Mutations at the interface between a nanobody and FlgN

Target, bacterial FlgN protein: MNKQDSSLWRDLISNLREQRRHVHALISLSREQTHVLAEADVERLAEITRQQAEHLDEIDVLEHQRKEIIRRVGESMGLRAQPPTLSDCAQIAPEQVSRTLKWLQRELVQEVRQLQMLNERNRTLVNHAAETVNMWLALVVNAAYNQMGYHPQAAAETAVILNAEV

Starting nanobody (VHH): QVQLAETGGGLVQPGGARTLSCAASESISSLDSMGWYRQAPGKPRELVAEIFNNGDTLYGDSLKGRFTISRDNAANTVNLQMNNLAPEDTALYYCNAFILTDDRLGEYWGQGTQVTVSS

Backbone model:
């Protein structure tokens, strides 16, 4: 393995490890988000959301870099797959690198699945809260309509305008 | 090839504390990182803590604040201080290390040390 190939393998491993650092930070933030949603601490929720966005932006940068590294590995090592995958790279890598790439891939997949489960739970909590607010607004709008006459189109438009995403 | 040896496991009372140590067969300053993972029966292995060559640390999501990873260059060990232990912390604790140089790339694992927190 020449020096340029060694550098590509090092860059790929380093990229995956950095992605894991951000995913772990996101898992921690998503667990805190669950508690903060239960306590309705709006200020802390806004800060968590901002930090989540920052980590996601970094993962996006790292993912673009990972794809470029994998493309360069494919060119350097003569892979025929277009585009090459991380698994394609692992199959042709030196034994120690291959084991490390496969291990990192498995760990990252597991950790992303954990994050997805946490985010789905938090989304459910947010959607339930939004549905409760929308129901309350519908009751208020319907009460106003009973005093002024019935106008169902205005009620629907009012509910849409006041529906907020988190 | 890096060899890692864990020590400090054993039986602990709930609420207790324990320090795990991982000795490396070469200078820990030449490693990109060292860390601790754990695996409870029937559960997947999970990250506990990792310390990088630049001093940065990374902790498992539910462990921050109770566990602390540190480097002891004089003893050539990486240590995991575990406080306020609970039965959920019962697991086989593994030390790992990464080497990321142009000539050597990969991860290395110890055999593990058992920590058991009895109720």
């Amino acid at each position: 393995m020449n020096k340029q190939d060694s550098s590509l393998w090092r860059d790929l491993i380093s990229n995956l490890r950095e992605q894991r650092r951000h995913v772990h930070a996101l898992i921690s933030l998503s667990r805190e988000q669950t508690h903060v949603l239960a306590e309705a601490d709006v200020e802390r929720l806004a800060e968590i959301t901002r930090q989540q966005a920052e980590h996601l932006d970094e993962i996006d940068v790292l993912e673009h870099q990972r794809k470029e590294i994998i493309r360069r590995v494919g060119e350097s090592m003569g892979l025929r797959a277009q585009p090459p995958t991380l698994s394609d790279c692992a199959q042709i890598a030196p034994e120690q690198v291959s084991r490390t790439l496969k291990w990192l891939q498995r760990e990252l997949v597991q950790e992303v699945r954990q994050l997805q489960m946490l985010n789905e739970r938090n989304r459910t909590l947010v959607n339930h809260a939004a549905e409760t607010v929308n129901m309350w607004l519908a009751l208020v709008v319907n009460a106003a309509y009973n005093q002024m006459g019935y106008h169902p189109q205005a009620a629907a438009e009012t509910a849409v305008i006041l529906n907020a995403e988190v | 090839q890096v060899q890692l040896a864990e020590t400090g496991g054993g039986l602990v009372q709930p609420g207790g504390a324990r320090t795990l140590s991982c000795a490396a067969s070469e200078s820990i300053s030449s490693l990109d990182s060292m860390g601790w993972y754990r695996q409870a029966p029937g559960k997947p292995r999970e990250l506990v803590a990792e310390i990088f060559n630049n001093g940065d640390t990374l902790y498992g999501d539910s462990l921050k604040g109770r566990f602390t990873i540190s480097r002891d260059n004089a003893a050539n060990t990486v240590n995991l201080q575990m406080n306020n232990l609970a039965p959920e912390d019962t697991a086989l604790y593994y030390c790992n290390a990464f080497i990321l140089t142009d000539d050597r790339l990969g991860e290395y694992w110890g055999q593990g040390t058992q920590v058991t927190v009895s109720s």

The site was a largely helical surface of FlgN. One stretch presented R10, R17, R20, R21 and R31, interspersed with W9, I13, H24 and I27, and another ran from Q96 through V97 and T100 to W103. The nanobody's CDR1 and CDR2 faced target R17 and R21, its CDR3 spanned both stretches, and its framework reached target R20, H24, R31 and W103. Numbering is sequential along each chain, not by an antibody scheme, and all mutations are in the binder. Every structure and outcome here comes from computation, not from laboratory measurement.

In trial 1, predicted affinity after Y108H stood above that of the starting design. Both side chains at this CDR3 position only grazed target Q96, so the local contacts did not explain the gain. Nearby, binder F98 came to rest against target I13 and T100, and binder L105 gained a backbone hydrogen bond to target Q96, while binder L100 and D102 gave up some contacts. Y108H was carried forward.

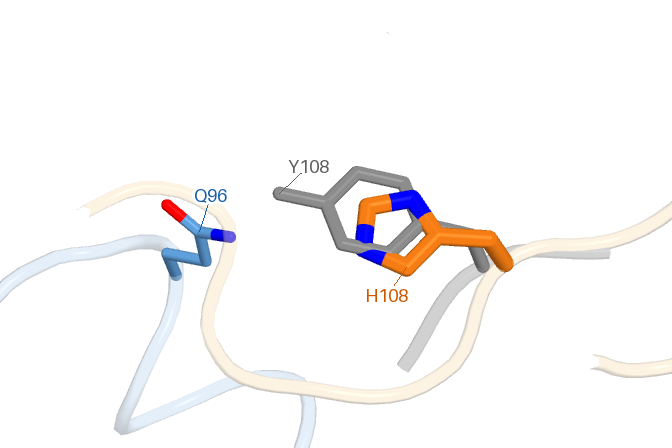
Y108H beside target Q96, with the old side chain in gray, the new one in orange and target residues in blue. In every panel, a dashed line is a polar contact in that particular model; some don't hold up in repeat predictions, and the text doesn't count them.

In trial 2, swapping in E107Y gave a much weaker predicted binder than the best design so far. The CDR3 glutamate had formed a salt bridge with target R99, hydrogen-bonded to T100 and lain against W103. Tyrosine instead hydrogen-bonded to target R17 and packed against W103 and L104, while binder F98 lost its contact with W103. The two rings may have competed for space. The mutation was discarded.

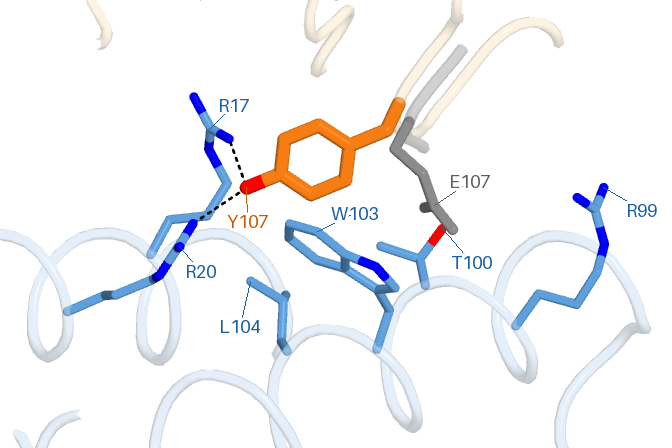
E107Y among target R17, R99, T100, W103 and L104.

In trial 3, with D32Y made, the binder was expected to grip FlgN far more loosely. The CDR1 aspartate had been paired with target R17, and the variant could not be placed reliably on the target. Replacing a small anion with a bulky neutral ring beside arginine was a plausible cause. D32 was retained.

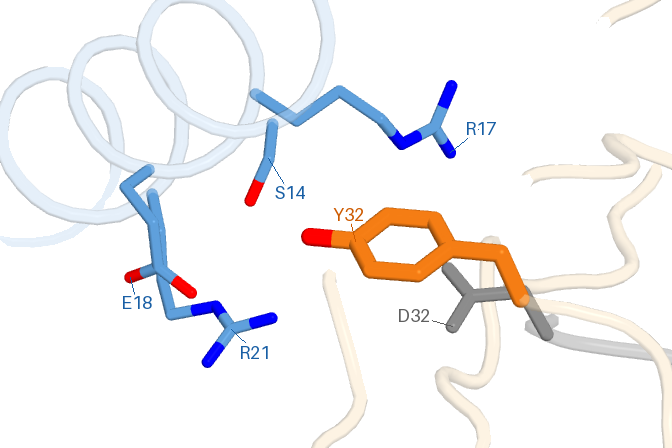
D32Y near target S14, R17, E18 and R21.

In trial 4, the model indicated that G106S probably lowered affinity sharply. This CDR3 glycine had only brushed target Q96 and T100, yet serine left the binding arrangement uncertain. The loop may have needed glycine's backbone freedom or its lack of a side chain, and G106 stayed.

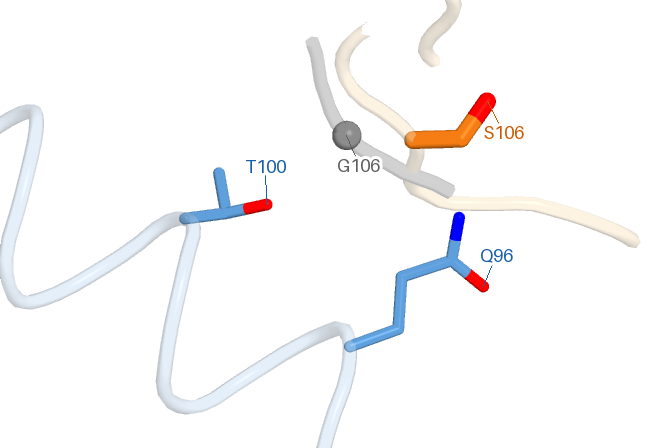
G106S beside target Q96 and T100.

In trial 5, D56Q+L100I seemed in the prediction to disfavor complex formation relative to the best design so far. In CDR2, glutamine reduced a salt bridge with target R21 to a marginal contact. In CDR3, isoleucine packed against target R10 and R17 in place of leucine's backbone hydrogen bond to R10, and binder F98 lost contact with target I13. The lost charge pair may have mattered, but the two effects could not be separated. Neither mutation was kept.

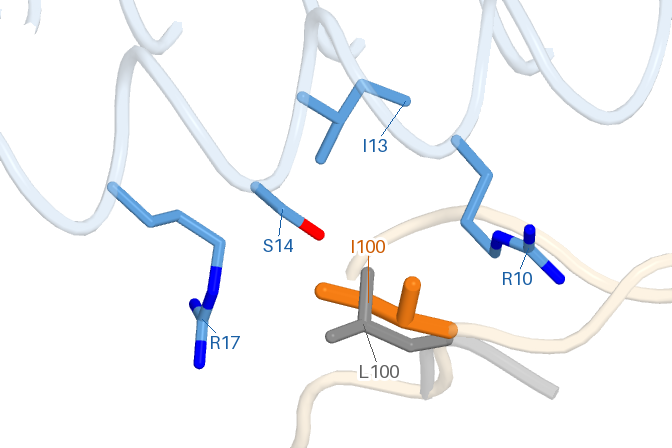
L100I with target R10, I13, S14 and R17.

In trial 6, computed affinity after D32L+D103N fell far below that of the best design so far. Binder D32 had paired with target R17, whereas D103 in CDR3 had scarcely reached target Q96. No dependable model of the complex emerged. The result resembled that of D32Y and was consistent with a need for negative charge near R17, although D103N could also have contributed. Both were dropped.

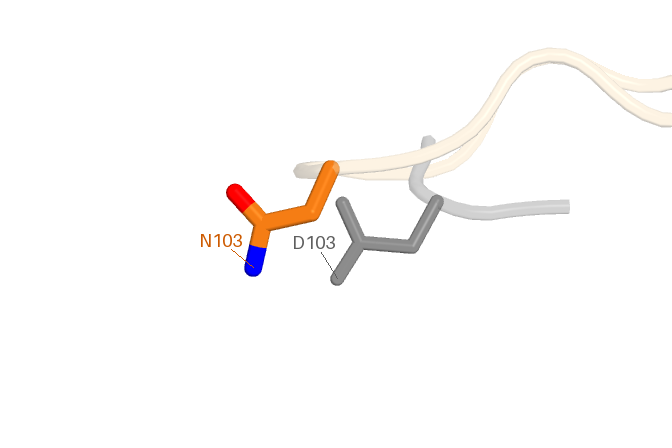
D103N in the variant laid onto the earlier design's pose, with no target residue close enough to be drawn.

In trial 7, introducing L100Y+D103L left a far weaker binder in the prediction. Binder L100 had made a backbone hydrogen bond to target R10, and D103 had been peripheral. The variant's position on FlgN was unresolved, so there were no new contacts to interpret. A large ring or the loss of a polar residue might have disturbed CDR3. The pair was set aside.

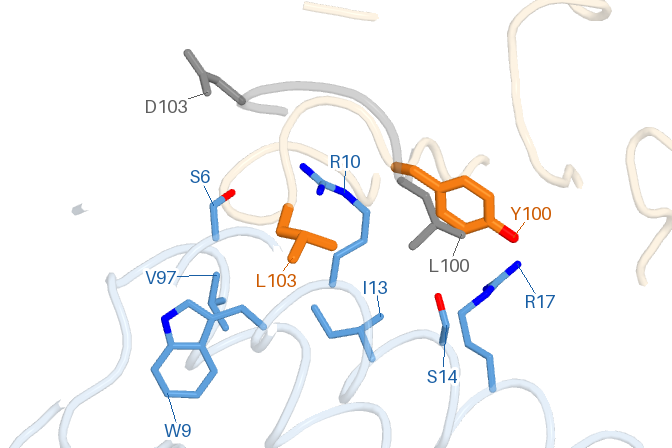
L100Y+D103L laid onto the earlier design's pose, near target S6, W9, R10, I13, R17 and V97.

In trial 8, once F52E+F98L was made, the binder was predicted to hold FlgN more tightly than the best design so far. In CDR2, phenylalanine had rested on target R21, while glutamate formed salt bridges with both R17 and R21. Binder E50 added salt bridges to target R20 and R21, and binder T57 a backbone hydrogen bond to R21, although binder D32 and D56 lost their salt bridges. In CDR3, F98 had touched target I13, R17, T100 and W103, but the smaller leucine touched only R17. Better charge pairing with the arginines was a reasonable explanation, though neither mutation was tested alone. Both were carried forward.

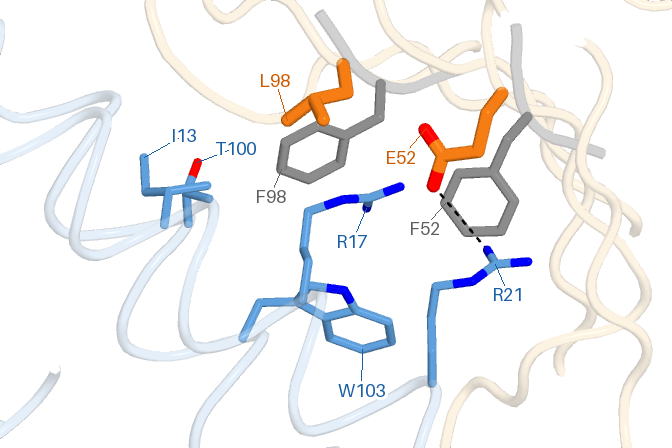
F52E+F98L with target I13, R17, R21, T100 and W103.

In trial 9, E107Y, now made alongside E52 and L98, was modelled as likely to raise affinity. The glutamate had by then formed a salt bridge with target R17. Tyrosine replaced this with a hydrogen bond, kept the backbone hydrogen bonds to target Q96 and T100, and extended the packing from T100 to R17, W103 and L104. Binder E50 lost its salt bridge with target R20. The contrast with trial 2 suggested that L98 had made room for the ring, or that E52 had made this acid dispensable. E107Y was adopted.

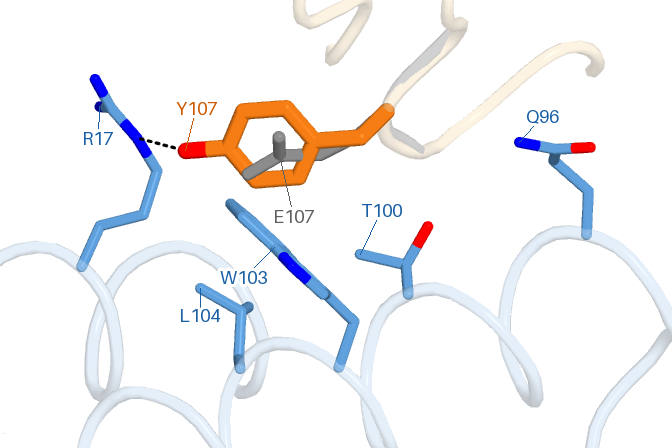
E107Y with target R17, Q96, T100, W103 and L104.

In trial 10, R104W+L105G appeared to disfavor the modelled complex strongly. Tryptophan packed against target Q96, which the CDR3 arginine had hardly reached. However, L105 had nestled among target W9, R10, I13 and V97, and glycine made only faint contacts. Binder P44, Y107 and H108 also lost packing, although binder D102 gained a salt bridge with target R10. Emptying the largely nonpolar patch was the likelier cause, but was not isolated. Neither mutation was retained.

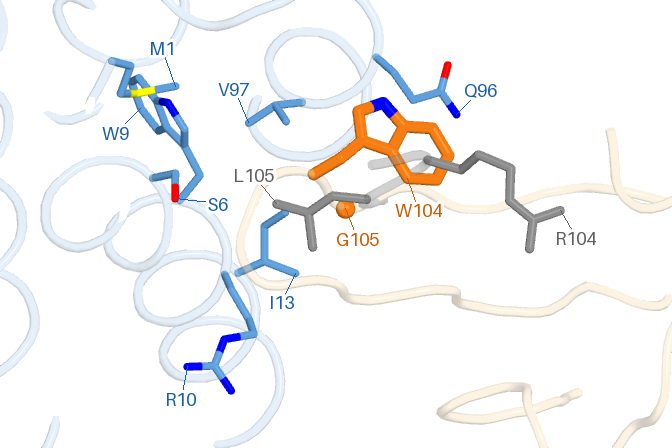
R104W+L105G near target W9, R10, I13, Q96 and V97.

In trial 11, predicted affinity after L105Y stood far below that of the best design so far. Tyrosine still touched target W9 and V97 but reached toward M1 and S6 instead of R10 and I13, and binder Y107 lost its hold on target R17. Together with trial 10, this suggested that the patch suited a medium-sized aliphatic side chain. L105 remained.

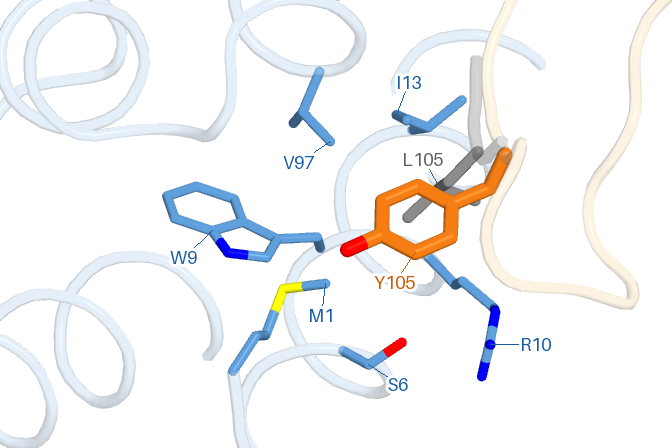
L105Y among target M1, S6, W9, R10, I13 and V97.

In trial 12, swapping in E52M+Y107E produced a weaker predicted binder. Methionine packed against target R17 and R21 without glutamate's salt bridges. E107 paired with target R99 but lacked tyrosine's contacts with R17 and L104. Binder D32 regained its salt bridge with target R17, but the framework lost contacts with target R20, H24 and Q110, and binder R45 came close to the like-charged target R106. Either mutation could have contributed, and both were discarded.

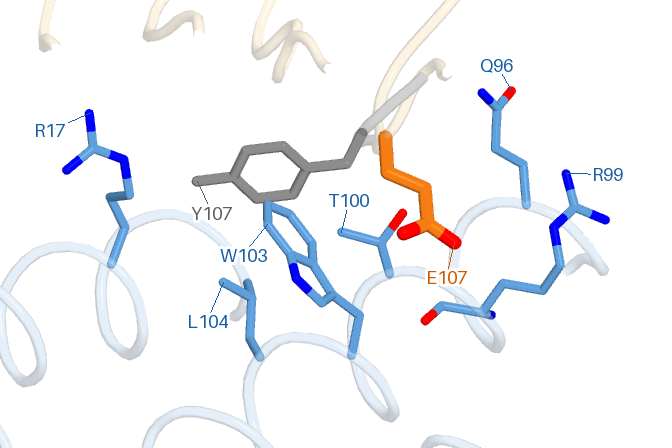
Y107E with target R17, Q96, R99, T100, W103 and L104.

In trial 13, with G106D+Y107D in place, the binder was expected to grip far more loosely. G106 had lightly touched target I13, Q96 and T100, and Y107 had linked target R17 to the surface around W103. The variant had no reliable placement. Adjacent aspartates probably suited neither the loop's shape nor this partly nonpolar surface, and they were not kept.

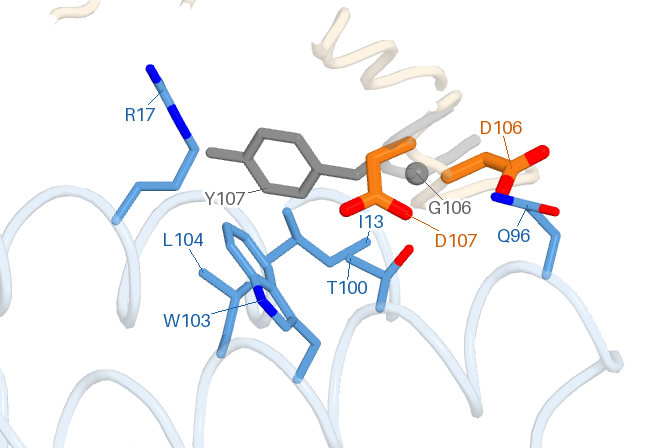
G106D+Y107D laid onto the earlier design's pose, near target I13, R17, Q96, T100, W103 and L104.

In trial 14, according to the model, L100M+H108Y probably increased affinity over the best design so far. Methionine kept leucine's packing against target R10 and also reached I13, while tyrosine, like histidine, lay against target Q96. Binder D102 gained packing with target S6 and a salt bridge with R10, although binder Y107 no longer packed against target R17. Methionine's flexible reach may have helped, but its effect was not separated from the reversal of trial 1. Both were carried forward.

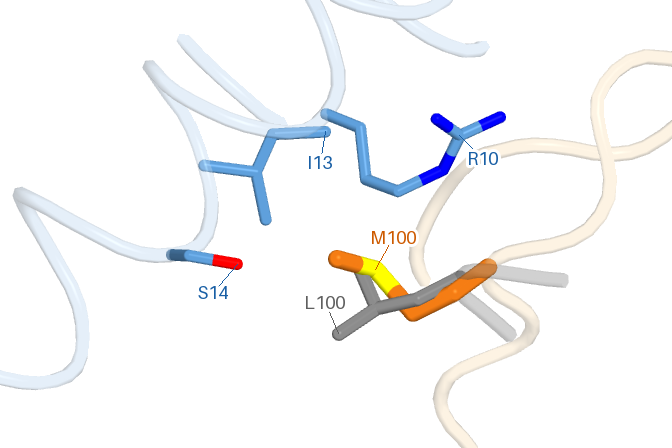
L100M beside target R10, I13 and S14.

In trial 15, G106K+Y108L seemed strongly to disfavor complex formation in the prediction. Binder Y108 had packed against target Q96, with G106 skimming Q96 and T100, and the variant gave no trustworthy arrangement. Every replacement of G106 had ended this way, suggesting that it shaped the loop, although only serine was tested alone. The pair was dropped.

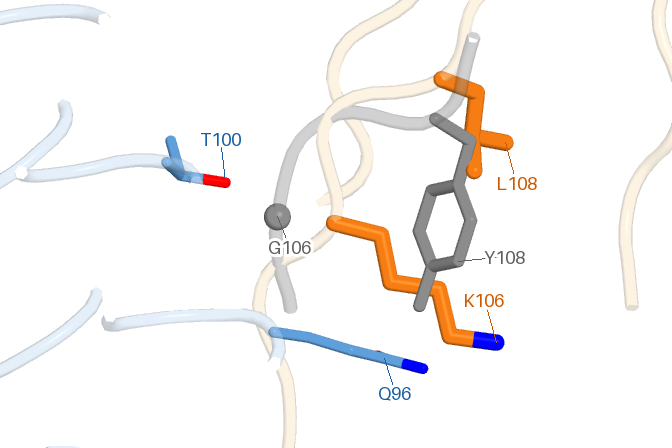
G106K+Y108L beside target Q96 and T100.

The best design overall came from trial 14 and differed from the start by F52E+F98L+L100M+E107Y. Its predicted binding was far stronger than that of the starting nanobody, and its interface was modelled with confidence.

Final nanobody: QVQLAETGGGLVQPGGARTLSCAASESISSLDSMGWYRQAPGKPRELVAEIENNGDTLYGDSLKGRFTISRDNAANTVNLQMNNLAPEDTALYYCNALIMTDDRLGYYWGQGTQVTVSS

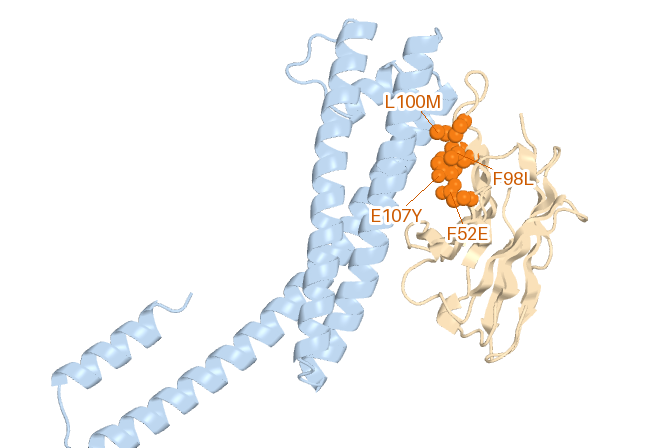
The final complex, with FlgN in pale blue, the nanobody in pale orange and side chains that differ from the start as orange spheres.

The predictions favored a binder that met FlgN's arginines with acids: E50 and E52 against target R17 and R21, D61 against R31, and D102 against R10. In CDR3 they favored aliphatic side chains, with L98 on target R17, M100 on R10 and I13, and L105 among W9, R10, I13 and V97. Tyrosine at binder position 107 hydrogen-bonded to target R17 and covered T100, W103 and L104, but was favored only once E52 and L98 were present. Binder position 108 accommodated tyrosine or histidine beside target Q96. The unmutated framework completed the interface, with Y37 and W109 on target W103 and L47 on H24. The predictions argued against replacing binder G106, making L105 much smaller or aromatic, and putting a large neutral residue at position 32, at least while D32 was paired with target R17.